The target was a ketosteroid isomerase-related protein from Streptosporangiaceae, possibly a single domain of it, with the sequence: MSVERSPQEAVTALYDAFLAGDFGAVELVLADDVQYTYLSGGPSPQRLTRRGKAEVRSFLMDISQQADLQDFSVHRILPSATTVVVQGSETARLKQQGIAVTSDWVQVFDVQAGAITHMAEYSIPVPSPTAES

The starting design was a 67-residue minibinder with the sequence: SNKEDEKLVLIVVFALEKAVYDEEILAEIFKMLDNGDVEGLEKYVYEKLPDYVDELDEKIKEFDEEN

Predicted structure:
Amino acid sequence: MSVERSPQEAVTALYDAFLAGDFGAVELVLADDVQYTYLSGGPSPQRLTRRGKAEVRSFLMDISQQADLQDFSVHRILPSATTVVVQGSETARLKQQGIAVTSDWVQVFDVQAGAITHMAEYSIPVPSPTAES
Amino acid sequence: SNKEDEKLVLIVVFALEKAVYDEEILAEIFKMLDNGDVEGLEKYVYEKLPDYVDELDEKIKEFDEEN
């Protein structure tokens, strides 16, 4: 029996693949025409858009190479028929600077036919104590 | 229920897309989502994003007619 990934299963697979550094597996859950939008509402608001699964895969790979993810916490998952909203937080140590950055975020995923077609991340920086600074 | 969760998703996605550059509004949305405050979130959108209420009303109407 062929089983198509539910929207939540697609998002979980993406997180598992990213956290494992398996970017071949990341690409398998992305639609060919996927779009990724990162939006920050901090003191310098930012909007970054990547299009196509090769570009999105490269962007995610670049992030994993530039930062060590020290804490990645999913607080709430709200699935619907084609959309998944995930709320969580993360702390990442920026490798060149050696400092930790903590953010609260919400990620919104659109899923069609078991593949992610759109990803949006809304991020707010959180003041946190950095251990050795 | 699933229907209430789907309505929450519709409203929160709408709010996030309209409030993307307003850190204070985003922070309040995150708080209400973390608390699961569906009614508060809907009220907040109507009060803080009034230019978009007609659009939100239409999306909710379409959702209710299909469910």

The site lay mainly on the target's β-strands, where nonpolar side chains such as Leu78, Val85, Val106, Val108 and Ile124 mixed with Tyr122 and the polar Arg76, Ser80 and Gln87. The binder rested two helices and their connecting loop on this surface. All structures and binding effects here were model predictions, and experiments might show otherwise. Each variant was made from the working design, the best up to that point, and compared with it.

The mutation E6N, in the binder's first helix, was predicted to improve binding. Glu6 had only leaned against the target's Ser80, whereas Asn6 kept that contact and added a hydrogen bond to the backbone of neighbouring Ala81. The shorter side chain probably placed its polar tip better against this part of the target. The variant became the working design.

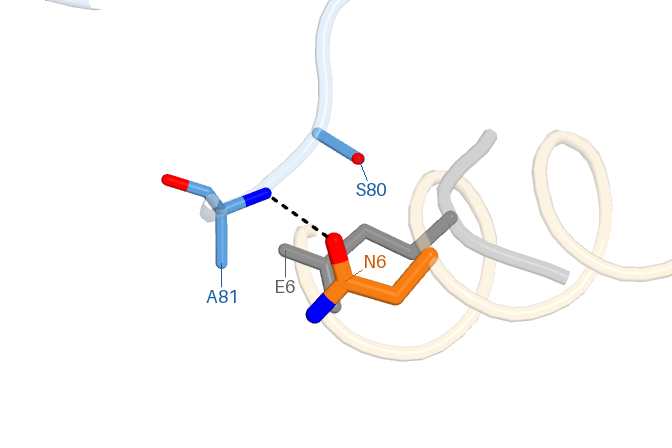
E6N beside the target's Ser80 and Ala81, with the old side chain in gray, the new one in orange and target residues in blue. Throughout, dashed lines are the polar contacts of just the one model drawn; the text follows the consensus of the predictions, so the two can differ.

A27N, in the second helix, left predicted binding about the same and was not kept. Like alanine before it, the asparagine only grazed the target's Ile124, so its amide had little to engage.

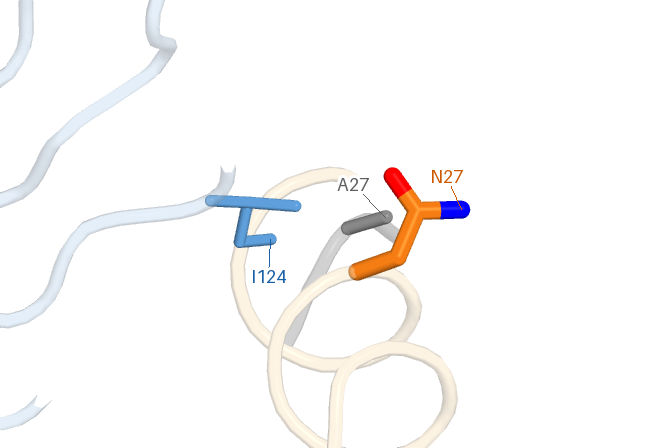
A27N near the target's Ile124.

With F30Y, also in the second helix, the design was far less likely to bind, by the model. Phe30 had nestled among the target's Asp104, Trp105, Val106, Tyr122 and Ile124. Tyrosine made hydrogen bonds to the target's His75, Gln87 and the backbone of Gly88, but lost touch with Trp105, Val106 and Tyr122. Satisfying the added hydroxyl seemed to draw the ring away from its nonpolar partners, an exchange that the new bonds did not repay. Phenylalanine stayed.

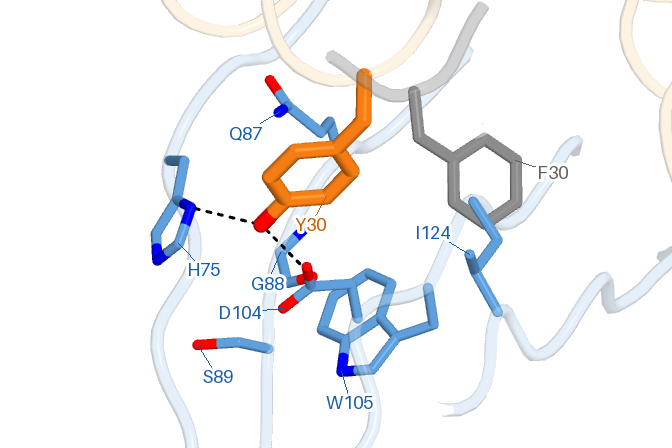
F30Y among the target's His75, Gln87, Gly88, Asp104, Trp105 and Ile124.

L16H, in the first helix, gave a much poorer predicted binder and was discarded. Leu16 had lain against the target's Val106 and Tyr122, and with histidine the model could not place the binder reliably. A rigid, polar ring may have been hard to accommodate on this largely nonpolar patch.

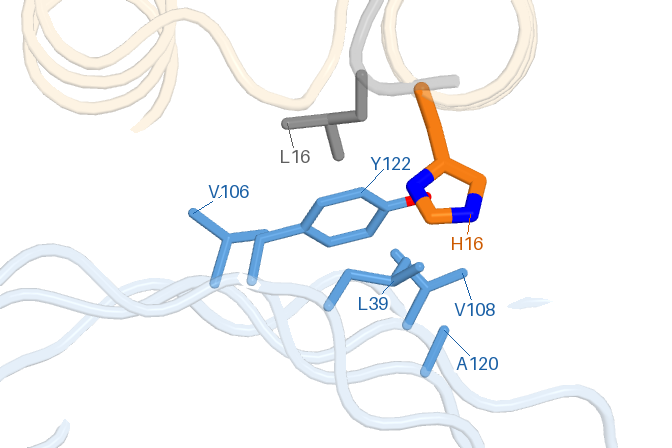
L16H, overlaid on the earlier design's pose, near the target's Leu39, Val106, Val108 and Tyr122.

A27G made no appreciable difference to predicted binding, and alanine was retained. Glycine, too, only brushed the target's Ile124. Since neither enlarging nor removing the side chain mattered, position 27 appeared to be peripheral.

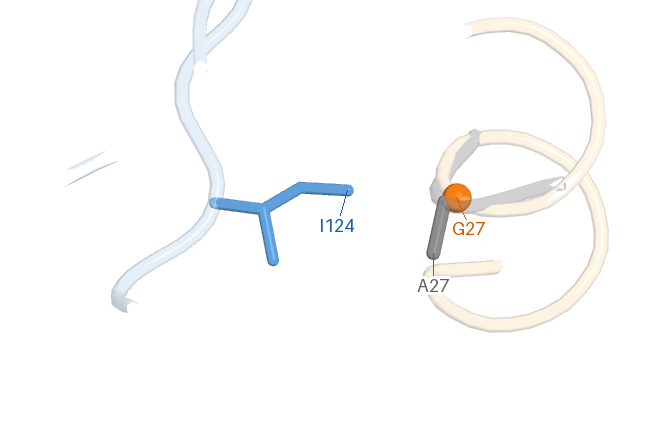
A27G near the target's Ile124.

F30Q was predicted to impair binding severely and was set aside. The ring's contacts, from the target's Asp104 to its Ile124, gave way to an uncertain binding arrangement. Glutamine has comparable reach, but it is flexible and polar, and presumably could not replace a broad, flat, nonpolar face.

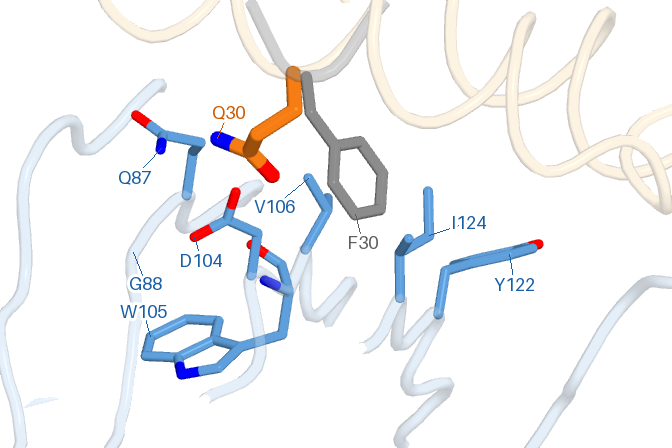
F30Q, overlaid on the earlier design's pose, among the target's Gln87, Asp104, Trp105, Val106, Tyr122 and Ile124.

E17I, in the first helix, made binding much less likely, by the model, and was dropped. Glu17 had made only glancing contact with the target's Tyr122, yet the isoleucine variant had no dependable docked position. The contacts did not explain so large an effect. Replacing a charged, probably exposed residue with a branched, nonpolar one might have affected the binder's own structure.

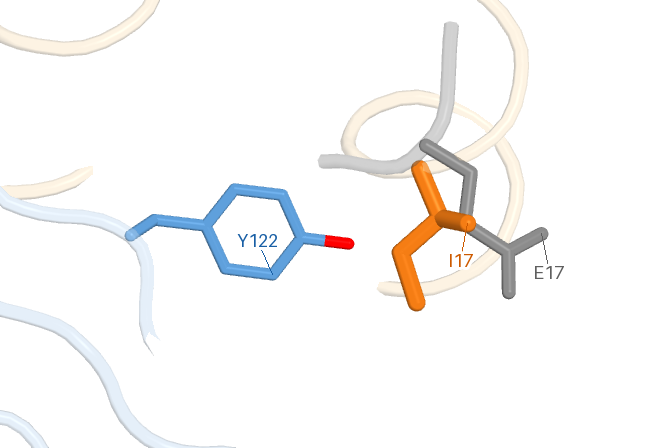
E17I, overlaid on the earlier design's pose, near the target's Tyr122.

M32F, in the second helix, yielded a better predicted binder. Neither methionine nor phenylalanine touched the target consistently, so any benefit was probably indirect, perhaps through packing within the binder. Elsewhere, the backbone of the binder's Phe30 gained a hydrogen bond to the target's Gln87, and Asn6 switched its bond from Ala81 to Ser80. The binder's Tyr21 replaced Val20 against the target's Leu39, while its Val12 lost contact with Val85. None of these shifts could be singled out as the cause. The working design now carried E6N+M32F.

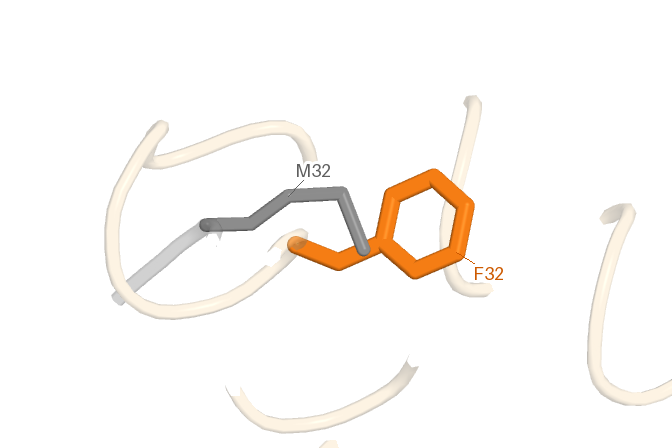
M32F, with no target residue close enough to be drawn.

At the next position along that helix, L33K sharply reduced the predicted likelihood of binding and was not adopted. Leu33 had rested on the target's Gln87 and Val106, while its backbone formed a hydrogen bond with Arg76. With lysine, no trustworthy complex emerged. Its positive charge was plausibly ill suited to a spot beside valine and close to an arginine.

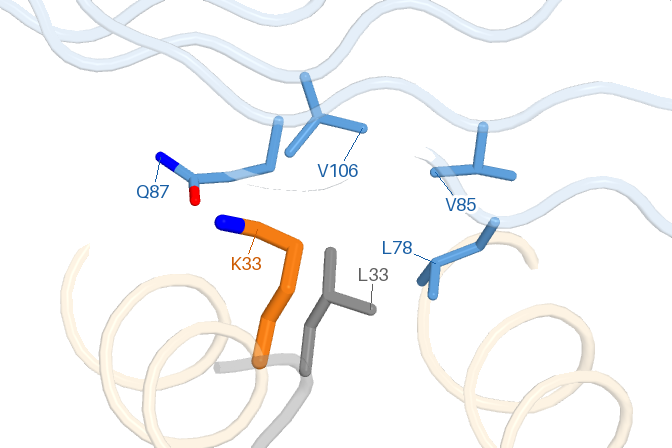
L33K near the target's Leu78, Val85, Gln87 and Val106.

F30G was far less likely to bind, by the model, and phenylalanine again remained. Glycine removed the ring that had spanned the target's Trp105, Val106, Tyr122 and Ile124, and the binder's placement became uncertain. The lost packing was the likely cause, although glycine's tendency to loosen helices may have contributed.

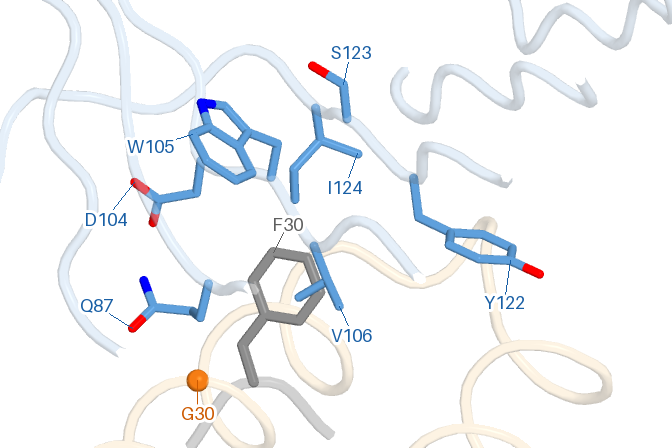
F30G among the target's Gln87, Asp104, Trp105, Val106, Tyr122 and Ile124.

In the binder's loop, V20M had little effect on predicted binding and was not carried forward. Val20 had touched the target's Arg47 and Tyr122. Methionine kept Tyr122 and traded Arg47 for Leu39, but the binder's Tyr21 lost its own contact with Leu39. The longer side chain seemed to redistribute the packing without adding to it.

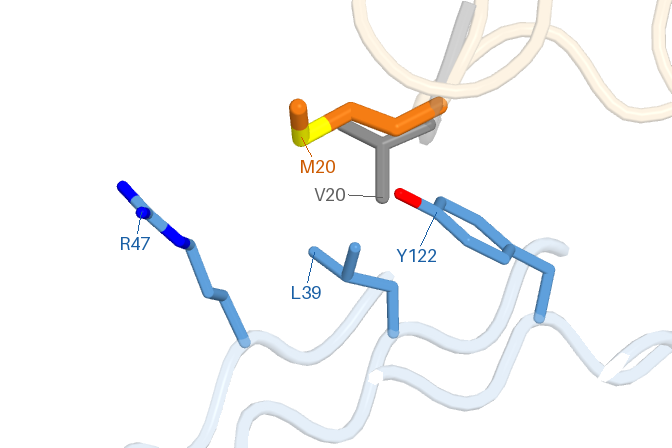
V20M near the target's Leu39, Arg47 and Tyr122.

L33A was a far poorer predicted binder and was discarded. Where leucine had reached the target's Gln87 and Val106, alanine offered only a methyl group, and the model settled on no reliable arrangement. Alanine is uncharged and favors helices, which suggested that leucine's nonpolar bulk was itself important.

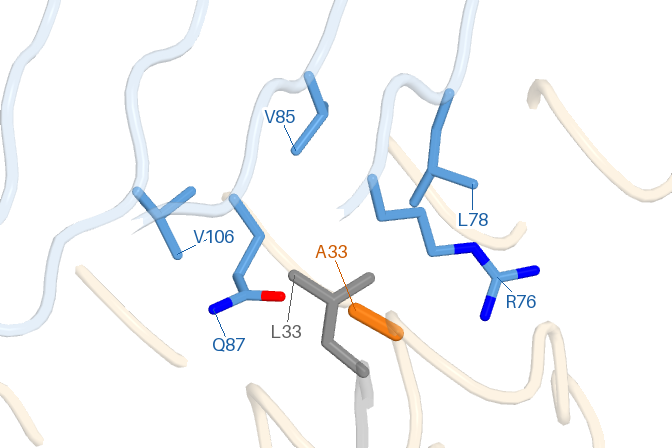
L33A near the target's Arg76, Leu78, Val85, Gln87 and Val106.

Predicted binding was essentially unchanged by V20D, so valine stayed. Aspartate gave up the packing on the target's Tyr122 and only skimmed Arg47, forming no salt bridge despite their opposite charges. That both methionine and aspartate were tolerated implied that this loop side chain contributed little.

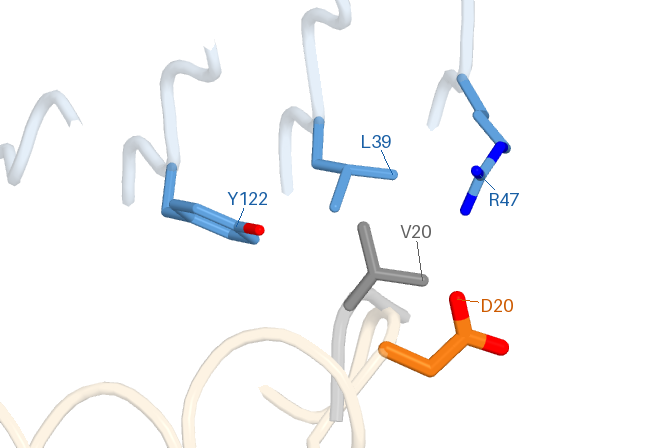
V20D near the target's Leu39, Arg47 and Tyr122.

L16T was about as likely to bind as the working design, by the model, and was not taken up. Threonine kept leucine's contact with the target's Tyr122 but not with Val106, which also slipped away from the binder's Leu33. Meanwhile the binder's Glu23 gained a hydrogen bond to the backbone of the target's Gly42. Position 16 could thus accept a small, partly polar residue, so histidine's difficulty probably involved its size or shape more than polarity alone.

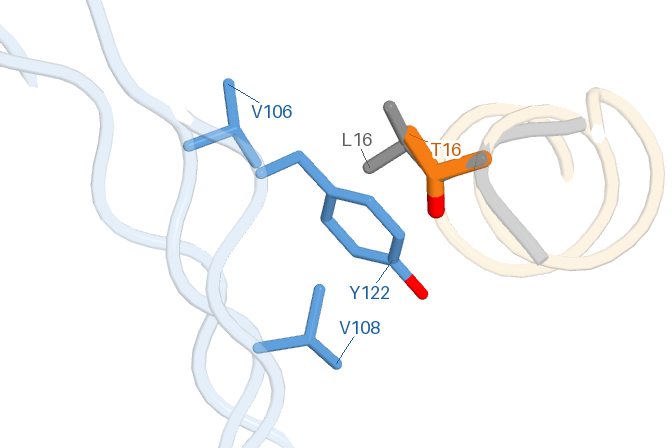
L16T near the target's Val106, Val108 and Tyr122.

N6D was predicted to improve binding. Asn6 had both packed against and hydrogen-bonded to the target's Ser80, and aspartate kept only the bond, while the binder's Glu23 gained contact with the target's Ile124. A carboxylate may have been a stronger acceptor for the serine than an amide. Charge alone was an unlikely explanation, because the original glutamate was also acidic, so the shorter reach probably mattered too. Asp6 joined Phe32 in the working design.

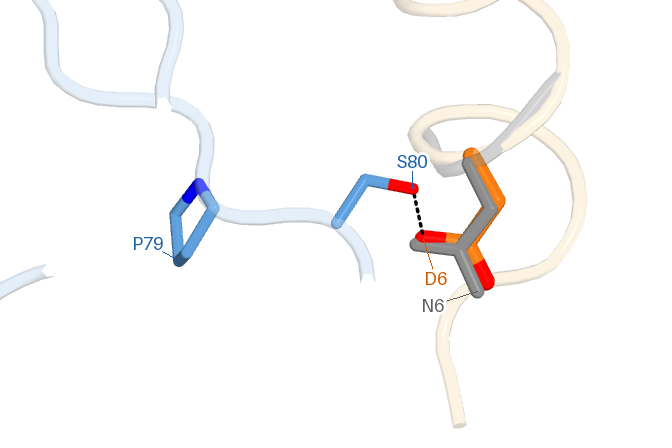
N6D beside the target's Pro79 and Ser80.

L33Q was predicted to impair binding greatly and was not kept. Glutamine preserved the backbone hydrogen bond to the target's Arg76, but lay against Leu78 in place of Gln87 and Val106. Two other hydrogen bonds disappeared, from the binder's Tyr21 to the backbone of Arg47 and from the backbone of its Phe30 to Gln87. Taken with lysine and alanine, this suggested that position 33 needed both bulk and nonpolar character to seat the helix.

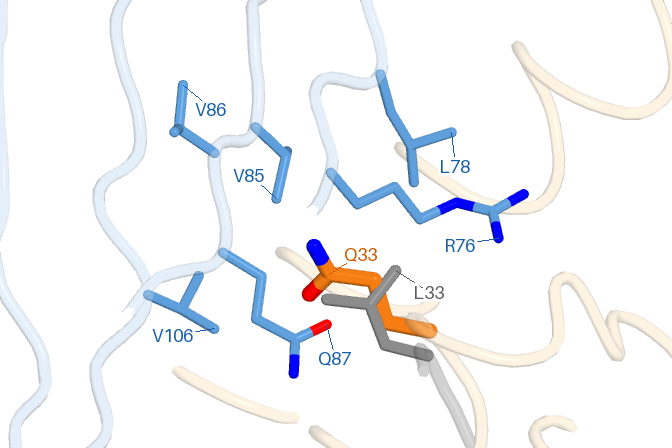
L33Q near the target's Arg76, Leu78, Val85, Gln87 and Val106.

The best design overall carried E6D+M32F. It was a far better predicted binder than the starting design, with a confidently modelled interface, and had the sequence: SNKEDDKLVLIVVFALEKAVYDEEILAEIFKFLDNGDVEGLEKYVYEKLPDYVDELDEKIKEFDEEN

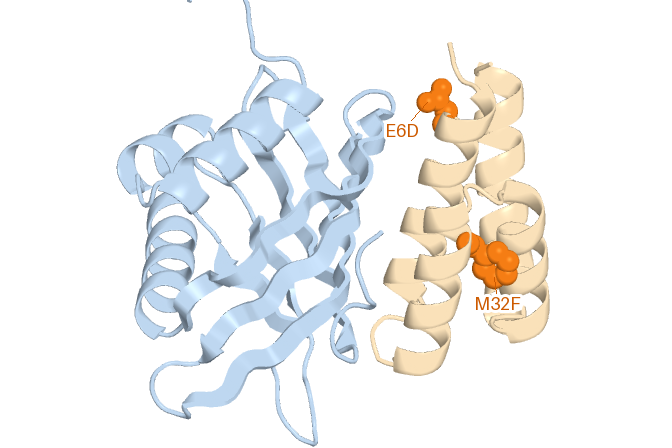
The whole final complex, with the target in pale blue, the binder in pale orange and the side chains that differ from the start as orange spheres.

For this target, the predictions favored two nonpolar anchors on the binder's second helix: phenylalanine at position 30, set against the target's Trp105, Val106, Tyr122 and Ile124, and leucine at 33, against Gln87 and Val106. Backbone hydrogen bonds to the target's Gln87 and Arg76 accompanied them. Smaller or more polar replacements were to be avoided at both anchors, even tyrosine at 30 with its extra hydrogen bonds. Phenylalanine was preferred to methionine at 32, despite lacking steady contact with the target.

On the first helix, the model favored a short hydrogen-bonding side chain at position 6, with aspartate the best of those tried beside the target's Ser80. Position 16 accepted leucine or threonine but not histidine, and glutamate at 17 was much preferred to isoleucine. The binder's Val9, Val13, Tyr21 and Leu26 also lined the interface, though their requirements went untested. Positions 20 and 27 tolerated the changes tried, and appeared to offer the most freedom once the anchors were in place.